An isoleucine stands out among the arginines and lysines of a helix in this target, a Rhizobium protein containing an RNA polymerase sigma-70 region 4 domain. With a leucine one turn away, it offers a nanobody a greasy patch on a charged surface. All structures and binding outcomes here come from computation, and none has been measured experimentally.

Target: MTASKASRNVVIERKRREGATLAALAEEFGVSQSTISQILAKQEKNRRAIKRRLEAPLRRVTKPYGGQ

Starting nanobody: QVQLVETGGGLVQPGGSLRLSCAASGFTFSEYVHGWARQVPGKGLEWVSYIKENGITDYQDSVKGRFTISRDNAKSTVYLQMNSLKPEDTAVYYCATFNLEDDDEDGGVSWGQGTQVTVSS

Predicted complex (target, then binder):
């Protein structure tokens, strides 16, 4: 079961939103502050990308006629 | 080629519930991010919720605590359970899917056709 890493990263993100410092997260999860920073930076990049894509103008192929 | 079909929309009273489904085909469902966006008449598209390939979910503040996104990999289907519905939730709801690991400028989003949700007494 690989859910523990996904659960860890979700908890790290939630606690950061609640105000936890990088140092506190690093101590709690037994990793370096650099590792915490990399996890959070990736999550933030992904959050921005997901929201941007979900609010982009609808440009998908919609074709009653010859959709290629 | 990716195909997405939304179902489950309809007319409900305030306080009611609906469950939207998004059946997907043409790709490896488990490797993709799936999400919902809605379009209120006279406004642009607004994100609602997403579920990442690793299970991380997020919700727009206005729906947190009322909406729940989930996925069923065996059926290649994403669900949006909408509870405690309000008139401001009235919109066309679109499901979307994309792979975050694709570095496309536009994100390579595939969209369904949309399903109307109307919350009115």
């Amino acid at each position: 079961m690989t859910a523990s890493k996904a659960s860890r990263n979700v908890v790290i993100e939630r606690k950061r939103r609640e105000g936890a410092t990088l140092a506190a997260l690093a101590e709690e999860f037994g990793v370096s502050q650099s590792t915490i920073s990399q996890i959070l930076a990736k999550q933030e990049k992904n959050r921005r990308a997901i929201k941007r894509r979900l609010e982009a103008p609808l440009r998908r192929v919609t074709k009653p006629y010859g959709g290629q | 080629q990716v195909q997405l079909v939304e179902t489950g929309g309809g007319l409900v009273q305030p306080g009611g519930s609906l469950r939207l489904s998004c059946a997907a085909s043409g790709f490896t469902f488990s490797e993709y991010v799936h999400g919902w966006a809605r379009q209120v008449p006279g406004k642009g598209l607004e994100w609602v919720s997403y579920i990442k390939e690793n299970g991380i979910t997020d919700y727009q503040d206005s729906v947190k605590g009322r909406f729940t996104i989930s996925r069923d990999n065996a059926k290649s289907t994403v669900y949006l359970q909408m509870n405690s519905l309000k008139p401001e939730d009235t919109a066309v709801y679109y499901c979307a899917t994309f792979n975050l690991e694709d570095d496309d400028e536009d994100g390579g989003v595939s969209w369904g056709q949309g399903t109307q949700v109307t919350v009115s007494s």

Numbering is sequential along each chain, not by an antibody scheme. Mutations are always in the binder, and the residues they touch are the target's. At the start, the binder's CDR2, CDR3 and framework residues Trp47 and Trp111 surround target Ile50 and Leu54, while CDR2 also reaches Val10 and Arg17 on another helix. Each variant is made from, and compared with, the best design so far.

The first variant carries Phe98Ser, Leu100Tyr and Gly107Ser in CDR3. Phe98 rests on target Ile50, Arg53 and Leu54, Leu100 on Asn46 and Ile50, and Gly107 grazes Arg53. It scores below the starting design, which stays. No reliable binding arrangement emerges. Serine probably cannot cover the hydrophobic patch as phenylalanine does, though the three effects cannot be separated.

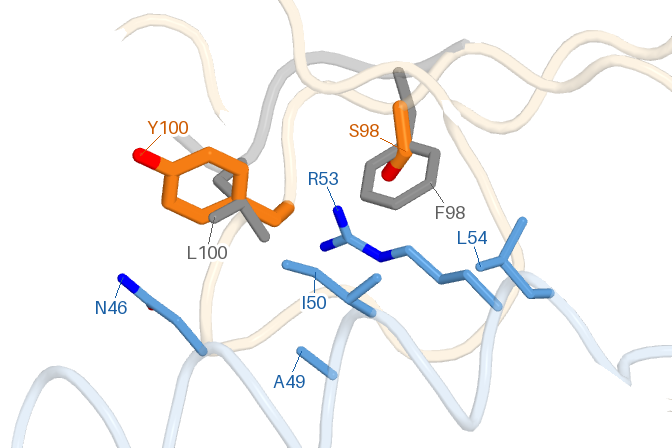
Leu100Tyr and Phe98Ser overlaid on the earlier pose near target Asn46, Ile50 and Leu54, with old side chains gray, new ones orange and target residues blue. The close-ups each come from a single predicted structure, whose polar contacts are dashed; a bond that most other predictions lack is treated as absent in the text.

In CDR2, Lys52Arg, Ile56Met, Thr57Asn and Asp58Trp come together. Lys52 touches target Ile50, Ile56 touches Val10, Thr57 has no lasting contact, and Asp58 forms a salt bridge with Arg17. The result is a large predicted gain, and all four are carried forward. Arg52 keeps Ile50 and hydrogen-bonds to Gln43, Met56 lies against Glu13 and Arg14, and Asn57 makes a backbone hydrogen bond with Arg17. Trp58 spreads over Glu13, Arg17 and Arg47. Long charged side chains have hydrocarbon stems, and covering these may be worth more than the exposed salt bridge.

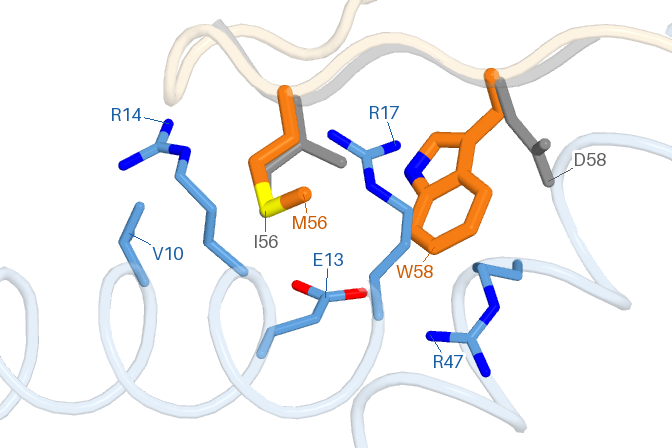
Ile56Met and Asp58Trp by target Glu13, Arg14, Arg17 and Arg47, with the old binder overlaid on the new pose.

Tyr50Ile, Asn57Thr and Leu100Gly alter the binder's cover over target Ile50 and Leu54, its backbone bond to Arg17, and its contact with Asn46 and Ile50, respectively. They are predicted to diminish binding sharply, and the complex becomes uncertain. Shrinking two side chains around target Ile50 may leave it poorly buried.

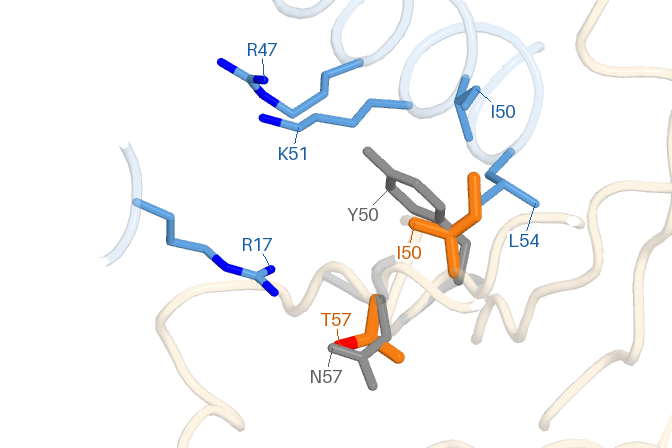
Tyr50Ile and Asn57Thr overlaid on the earlier pose near target Arg17, Ile50 and Leu54.

Next come Arg52Asn, Asn57Asp, Leu100Val and Glu105Tyr. Arg52 touches target Gln43 and Ile50, Asn57 bonds to Arg17, Leu100 meets Asn46 and Ile50, and Glu105 has no regular partner. The predicted effect is strongly negative, with no dependable placement. The shorter side chains at 52 and 100 may fall short of Ile50.

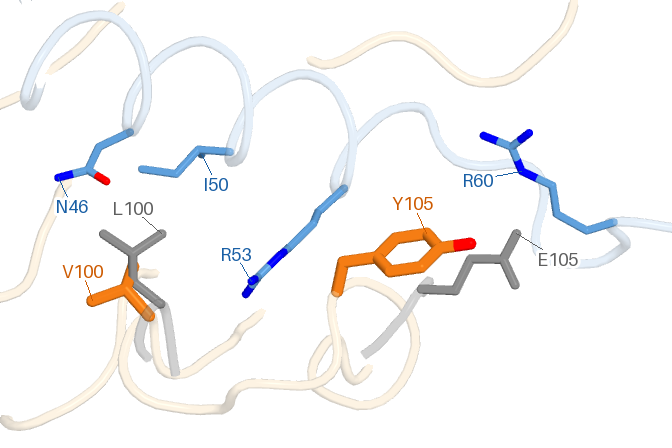
Leu100Val and Glu105Tyr overlaid on the earlier pose near target Asn46, Ile50, Arg53 and Arg60.

Another variant combines Leu100Tyr, Glu101Asp and Asp106Ser. Only Leu100 holds steady contacts, with target Asn46 and Ile50. The set is predicted to improve binding and becomes the best design so far. Tyr100 keeps both contacts, adds Ala49 and hydrogen-bonds to Asn46, while Asp101 and Ser106 stay out of contact. The backbone bond to Arg53 passes from binder Asn99 to Gly107; Arg52 lets go of Gln43, and Val33 of Ile50. Tyrosine plausibly suits this half-polar, half-greasy spot, although it is not tested alone. Its earlier showing may reflect the accompanying serines or the original CDR2.

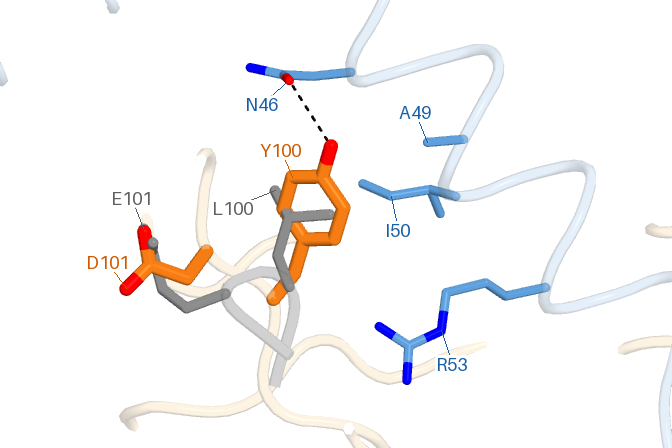
Leu100Tyr and Glu101Asp near target Asn46, Ala49, Ile50 and Arg53.

Arg52His, Tyr100Trp and Asp104Thr follow. Arg52 lies on target Ile50, Tyr100 on Asn46, Ala49 and Ile50, and Asp104 has no stable contact. This variant scores far below the best design so far. His52 touches Val10 instead of Ile50, and binder Asn54 loses Val10. Trp100 covers the same residues as tyrosine without the hydrogen bond, so ring size alone may not suffice.

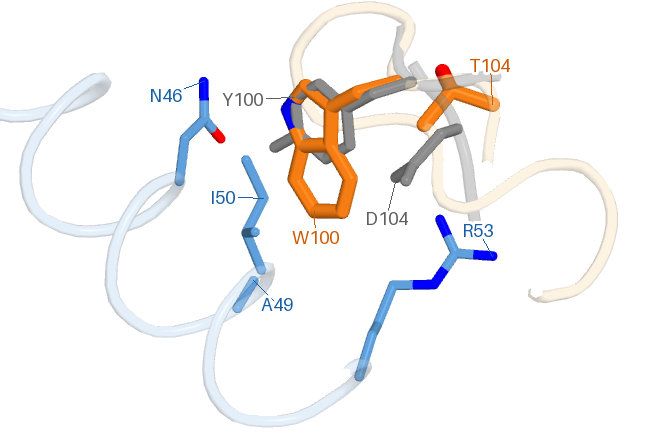
Tyr100Trp and Asp104Thr near target Asn46, Ala49 and Ile50, with the old binder overlaid on the new pose.

Trp58Asp, Tyr100Val and Val109Ala replace residues that sit, in turn, on target Glu13, Arg17 and Arg47, on Asn46, Ala49 and Ile50, and on Arg53. A large predicted loss follows. Asp58 finds a salt bridge with Lys51, but Val100 retains only Ile50, Ala109 leaves Arg53, and Gly107 loses its backbone bond. One charge pair apparently cannot replace so much packing.

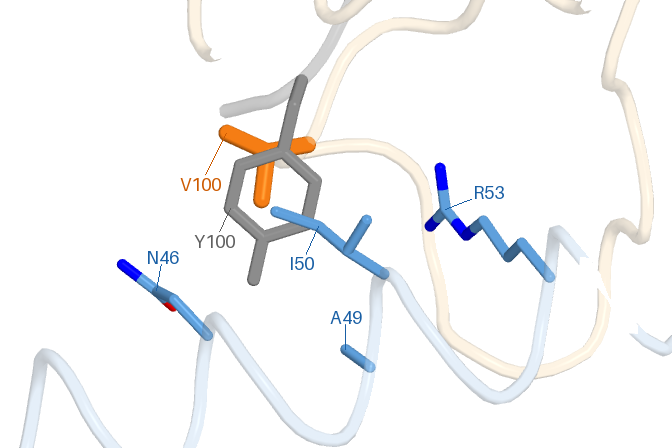
Tyr100Val beside target Asn46, Ala49, Ile50 and Arg53.

The next mutations are Tyr50Phe, Phe98Leu, Tyr100Lys and Gly108Ala. Tyr50 and Phe98 share target Ile50 and Leu54, Tyr100 bonds to Asn46, and Gly108 brushes Arg53, which Phe98 also touches. They are predicted to impair binding severely. Phe50 keeps its contacts and adds Arg47, but Leu98 misses Leu54, Lys100 holds nothing steadily, and Trp58 slips off Glu13 and Arg17. Lysine is probably a poor match for this positively charged helix.

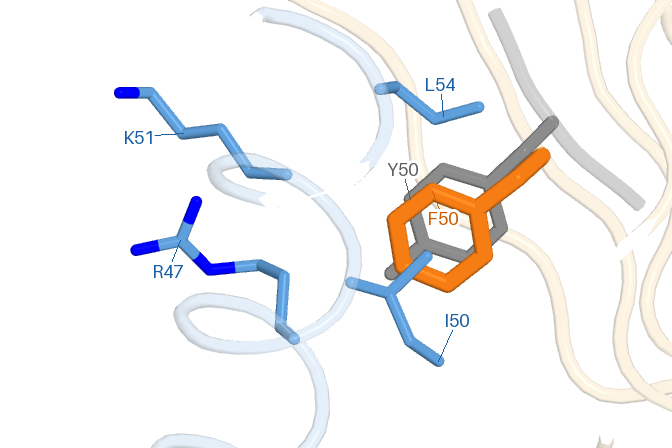
Tyr50Phe among target Arg47, Ile50, Lys51 and Leu54.

With Trp58Tyr, Asn99Gln and Gly107Asp, the changes fall on the ring over target Glu13, Arg17 and Arg47, a glancing contact with Arg53, and the backbone bond to Arg53. The predicted effect is negative. Tyr58 hydrogen-bonds to Glu13 and keeps Arg47 but loses Arg17. Asp107 leaves Arg53, though binder Gln99 and Ser106 form backbone bonds to it. The smaller ring's reduced coverage may explain the drop.

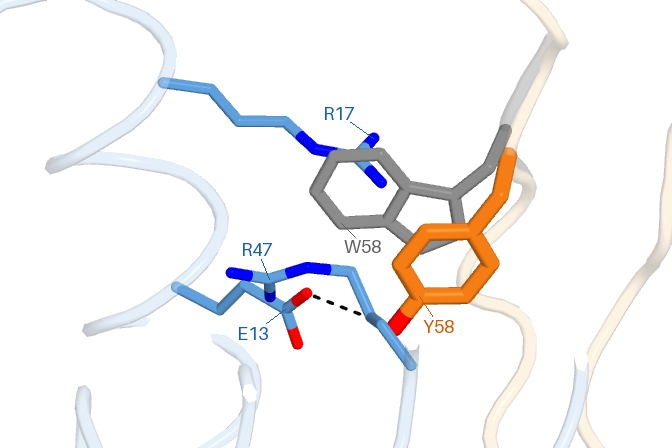
Trp58Tyr beside target Glu13, Arg17 and Arg47.

Met56Asp, Phe98Gln and Asp104Asn are tried together. Met56 spans target Val10, Glu13 and Arg14, Phe98 covers Ile50, Arg53 and Leu54, and Asp104 is free. The predicted loss is large, and the nanobody has no settled position. Polar groups replace hydrophobic ones against both helices, and Asp56 might also repel Glu13.

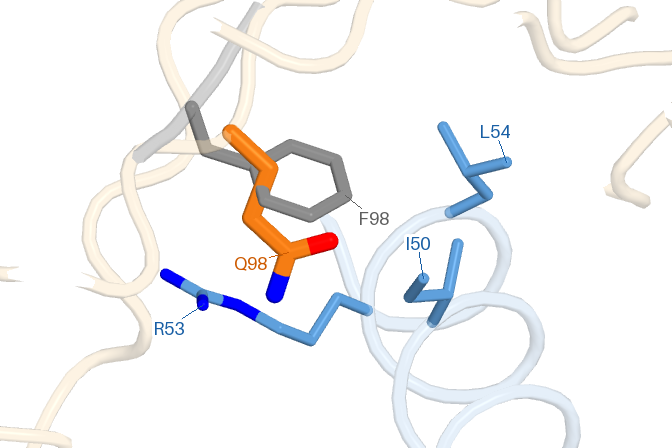
Phe98Gln overlaid on the earlier pose near target Ile50, Arg53 and Leu54.

Arg52Lys, Met56Ile and Trp58Asp restore starting residues at positions now touching target Ile50 and the Val10 to Arg17 stretch, along with Arg47. This is predicted to diminish binding greatly. The nanobody shifts: Lys52 keeps Ile50, Ile56 reaches only Val10, and Asp58 pairs with Lys51. Asn57 loses its bond to Arg17, and Tyr100 its bond to Asn46. CDR2 packing may therefore help position CDR3 too.

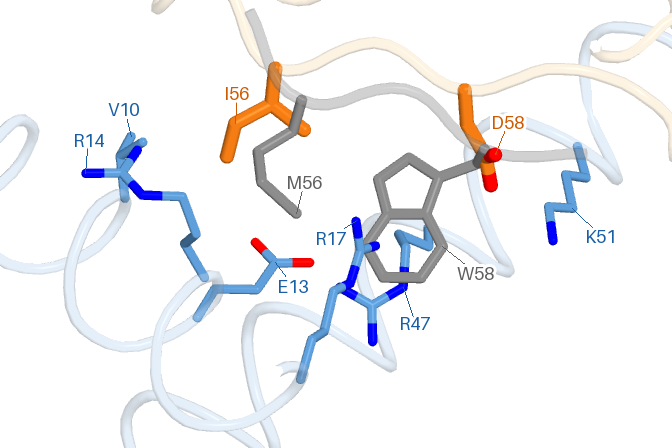
Met56Ile and Trp58Asp near target Val10, Glu13, Arg14, Arg17 and Lys51.

Another set is Asn57Thr, Trp58Glu, Tyr100Leu and Ser106Glu. Asn57 and Trp58 both engage target Arg17, Tyr100 bonds to Asn46, and Ser106 has no steady partner. It scores well below the best design so far. Glu58 forms a salt bridge with Arg17, but Thr57 loses contact, Leu100 gives up Ala49 and the hydrogen bond, and Glu106 only skims Arg53. Again, an acid seems a poor substitute for tryptophan's broad face.

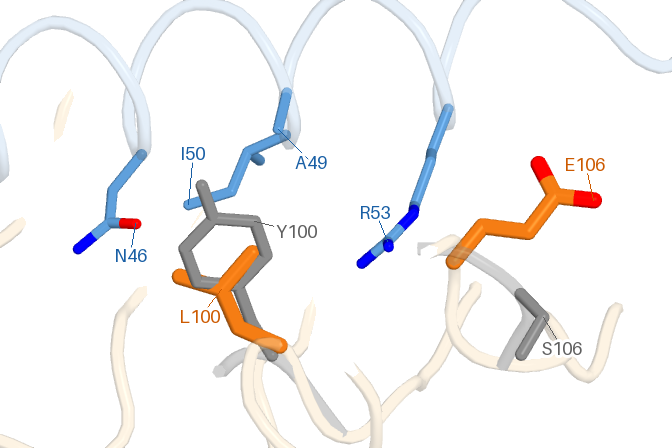
Tyr100Leu and Ser106Glu near target Asn46, Ile50 and Arg53, with the old binder overlaid on the new pose.

Tyr50Leu, Phe98Met and Asp104Pro change both rings lying on target Ile50 and Leu54, plus a loop residue outside the interface. The predicted effect is heavily negative, and no credible arrangement is found. The replacements are hydrophobic, so the flat shape of the rings may matter, or proline may distort CDR3.

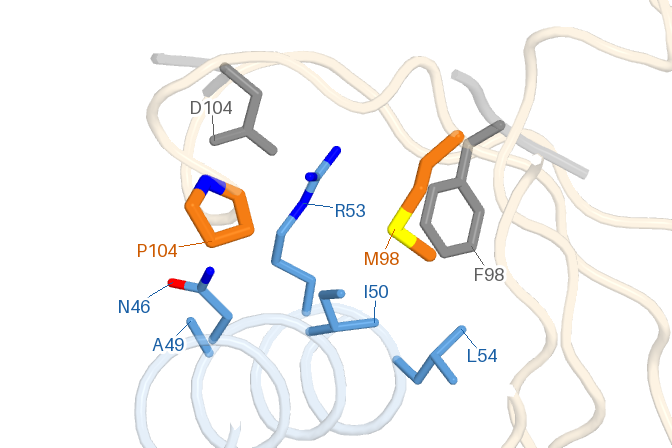
Phe98Met and Asp104Pro near target Ile50, Arg53 and Leu54.

Met56Phe, Phe98Ser, Asn99Gln and Asp104Pro come next. Met56 rests on target Val10, Glu13 and Arg14, Phe98 on Ile50, Arg53 and Leu54, Asn99 just reaches Arg53, and Asp104 is unengaged. They are predicted to impair binding greatly, leaving the placement unresolved. Serine at 98 is again a suspect, so little can be inferred about Phe56.

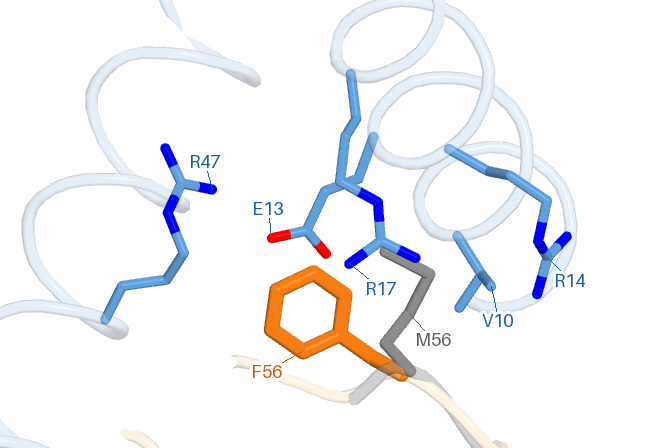
Met56Phe overlaid on the earlier pose near target Val10, Glu13 and Arg14.

Ala96Pro, Phe98Ile and Tyr100Leu alter a light touch on target Leu54, the ring over Ile50, Arg53 and Leu54, and the ring bonded to Asn46. The outcome is a steep predicted loss. Pro96 presses on Leu54 and Ile98 keeps phenylalanine's partners, but Leu100 holds only Ile50 and Gly107 releases Arg53. The nanobody moves, bringing its Val2 against target Pro64 and Tyr65. Touching the same residues evidently need not preserve the fit.

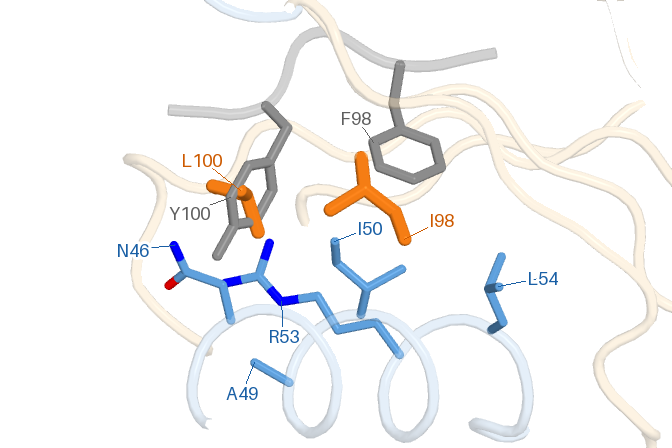
Phe98Ile and Tyr100Leu near target Asn46, Ile50, Arg53 and Leu54.

Arg52Tyr, Trp58Asp and Tyr100Phe affect the contacts with target Ile50, with Glu13, Arg17 and Arg47, and with Asn46, Ala49 and Ile50, respectively. The variant scores far below the best design so far and yields no trustworthy complex. Phenylalanine lacks tyrosine's hydroxyl, but Trp58Asp also accompanies other large predicted losses, so the hydroxyl's worth remains unclear.

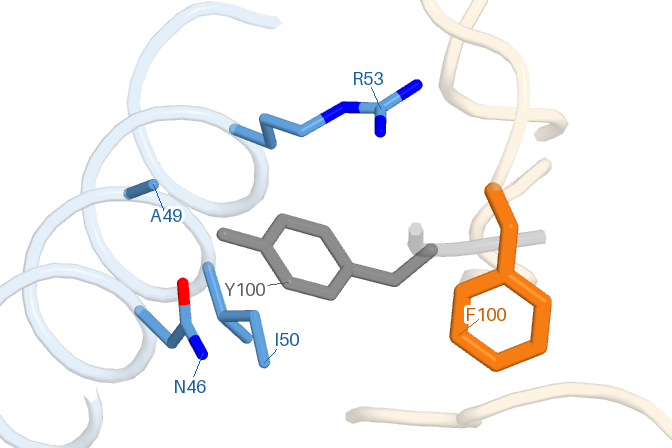
Tyr100Phe overlaid on the earlier pose near target Asn46, Ala49 and Ile50.

The best design overall carries Lys52Arg, Ile56Met, Thr57Asn, Asp58Trp, Leu100Tyr, Glu101Asp and Asp106Ser. It is predicted to boost binding greatly over the start, with moderate confidence in the modelled interface.

Final nanobody: QVQLVETGGGLVQPGGSLRLSCAASGFTFSEYVHGWARQVPGKGLEWVSYIRENGMNWYQDSVKGRFTISRDNAKSTVYLQMNSLKPEDTAVYYCATFNYDDDDESGGVSWGQGTQVTVSS

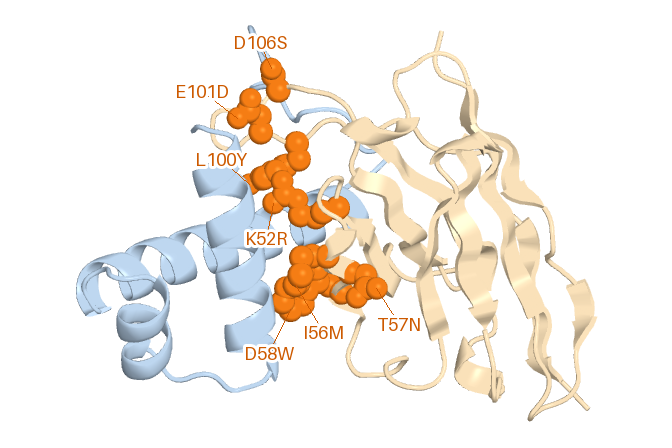
The final complex, with the target pale blue, the binder pale orange and side chains that differ from the start as orange spheres.

The predictions favor aromatic cover for target Ile50 and Leu54, from binder Tyr50 and Phe98, supported by the untested framework residues Trp47 and Trp111. At binder position 100 they favor tyrosine, which both packs and hydrogen-bonds to Asn46. In CDR2 they favor long or broad side chains: Arg52 against Ile50, Met56 along Val10, Glu13 and Arg14, and Trp58 across Glu13, Arg17 and Arg47. Backbone bonds from Asn57 to Arg17 and Gly107 to Arg53 complete the fit. They disfavor replacing Phe98, shrinking the residues around target Ile50, placing lysine at 100, and trading Trp58 for an acid, even on so basic a target. Because the mutations always come in groups, these preferences remain inferences.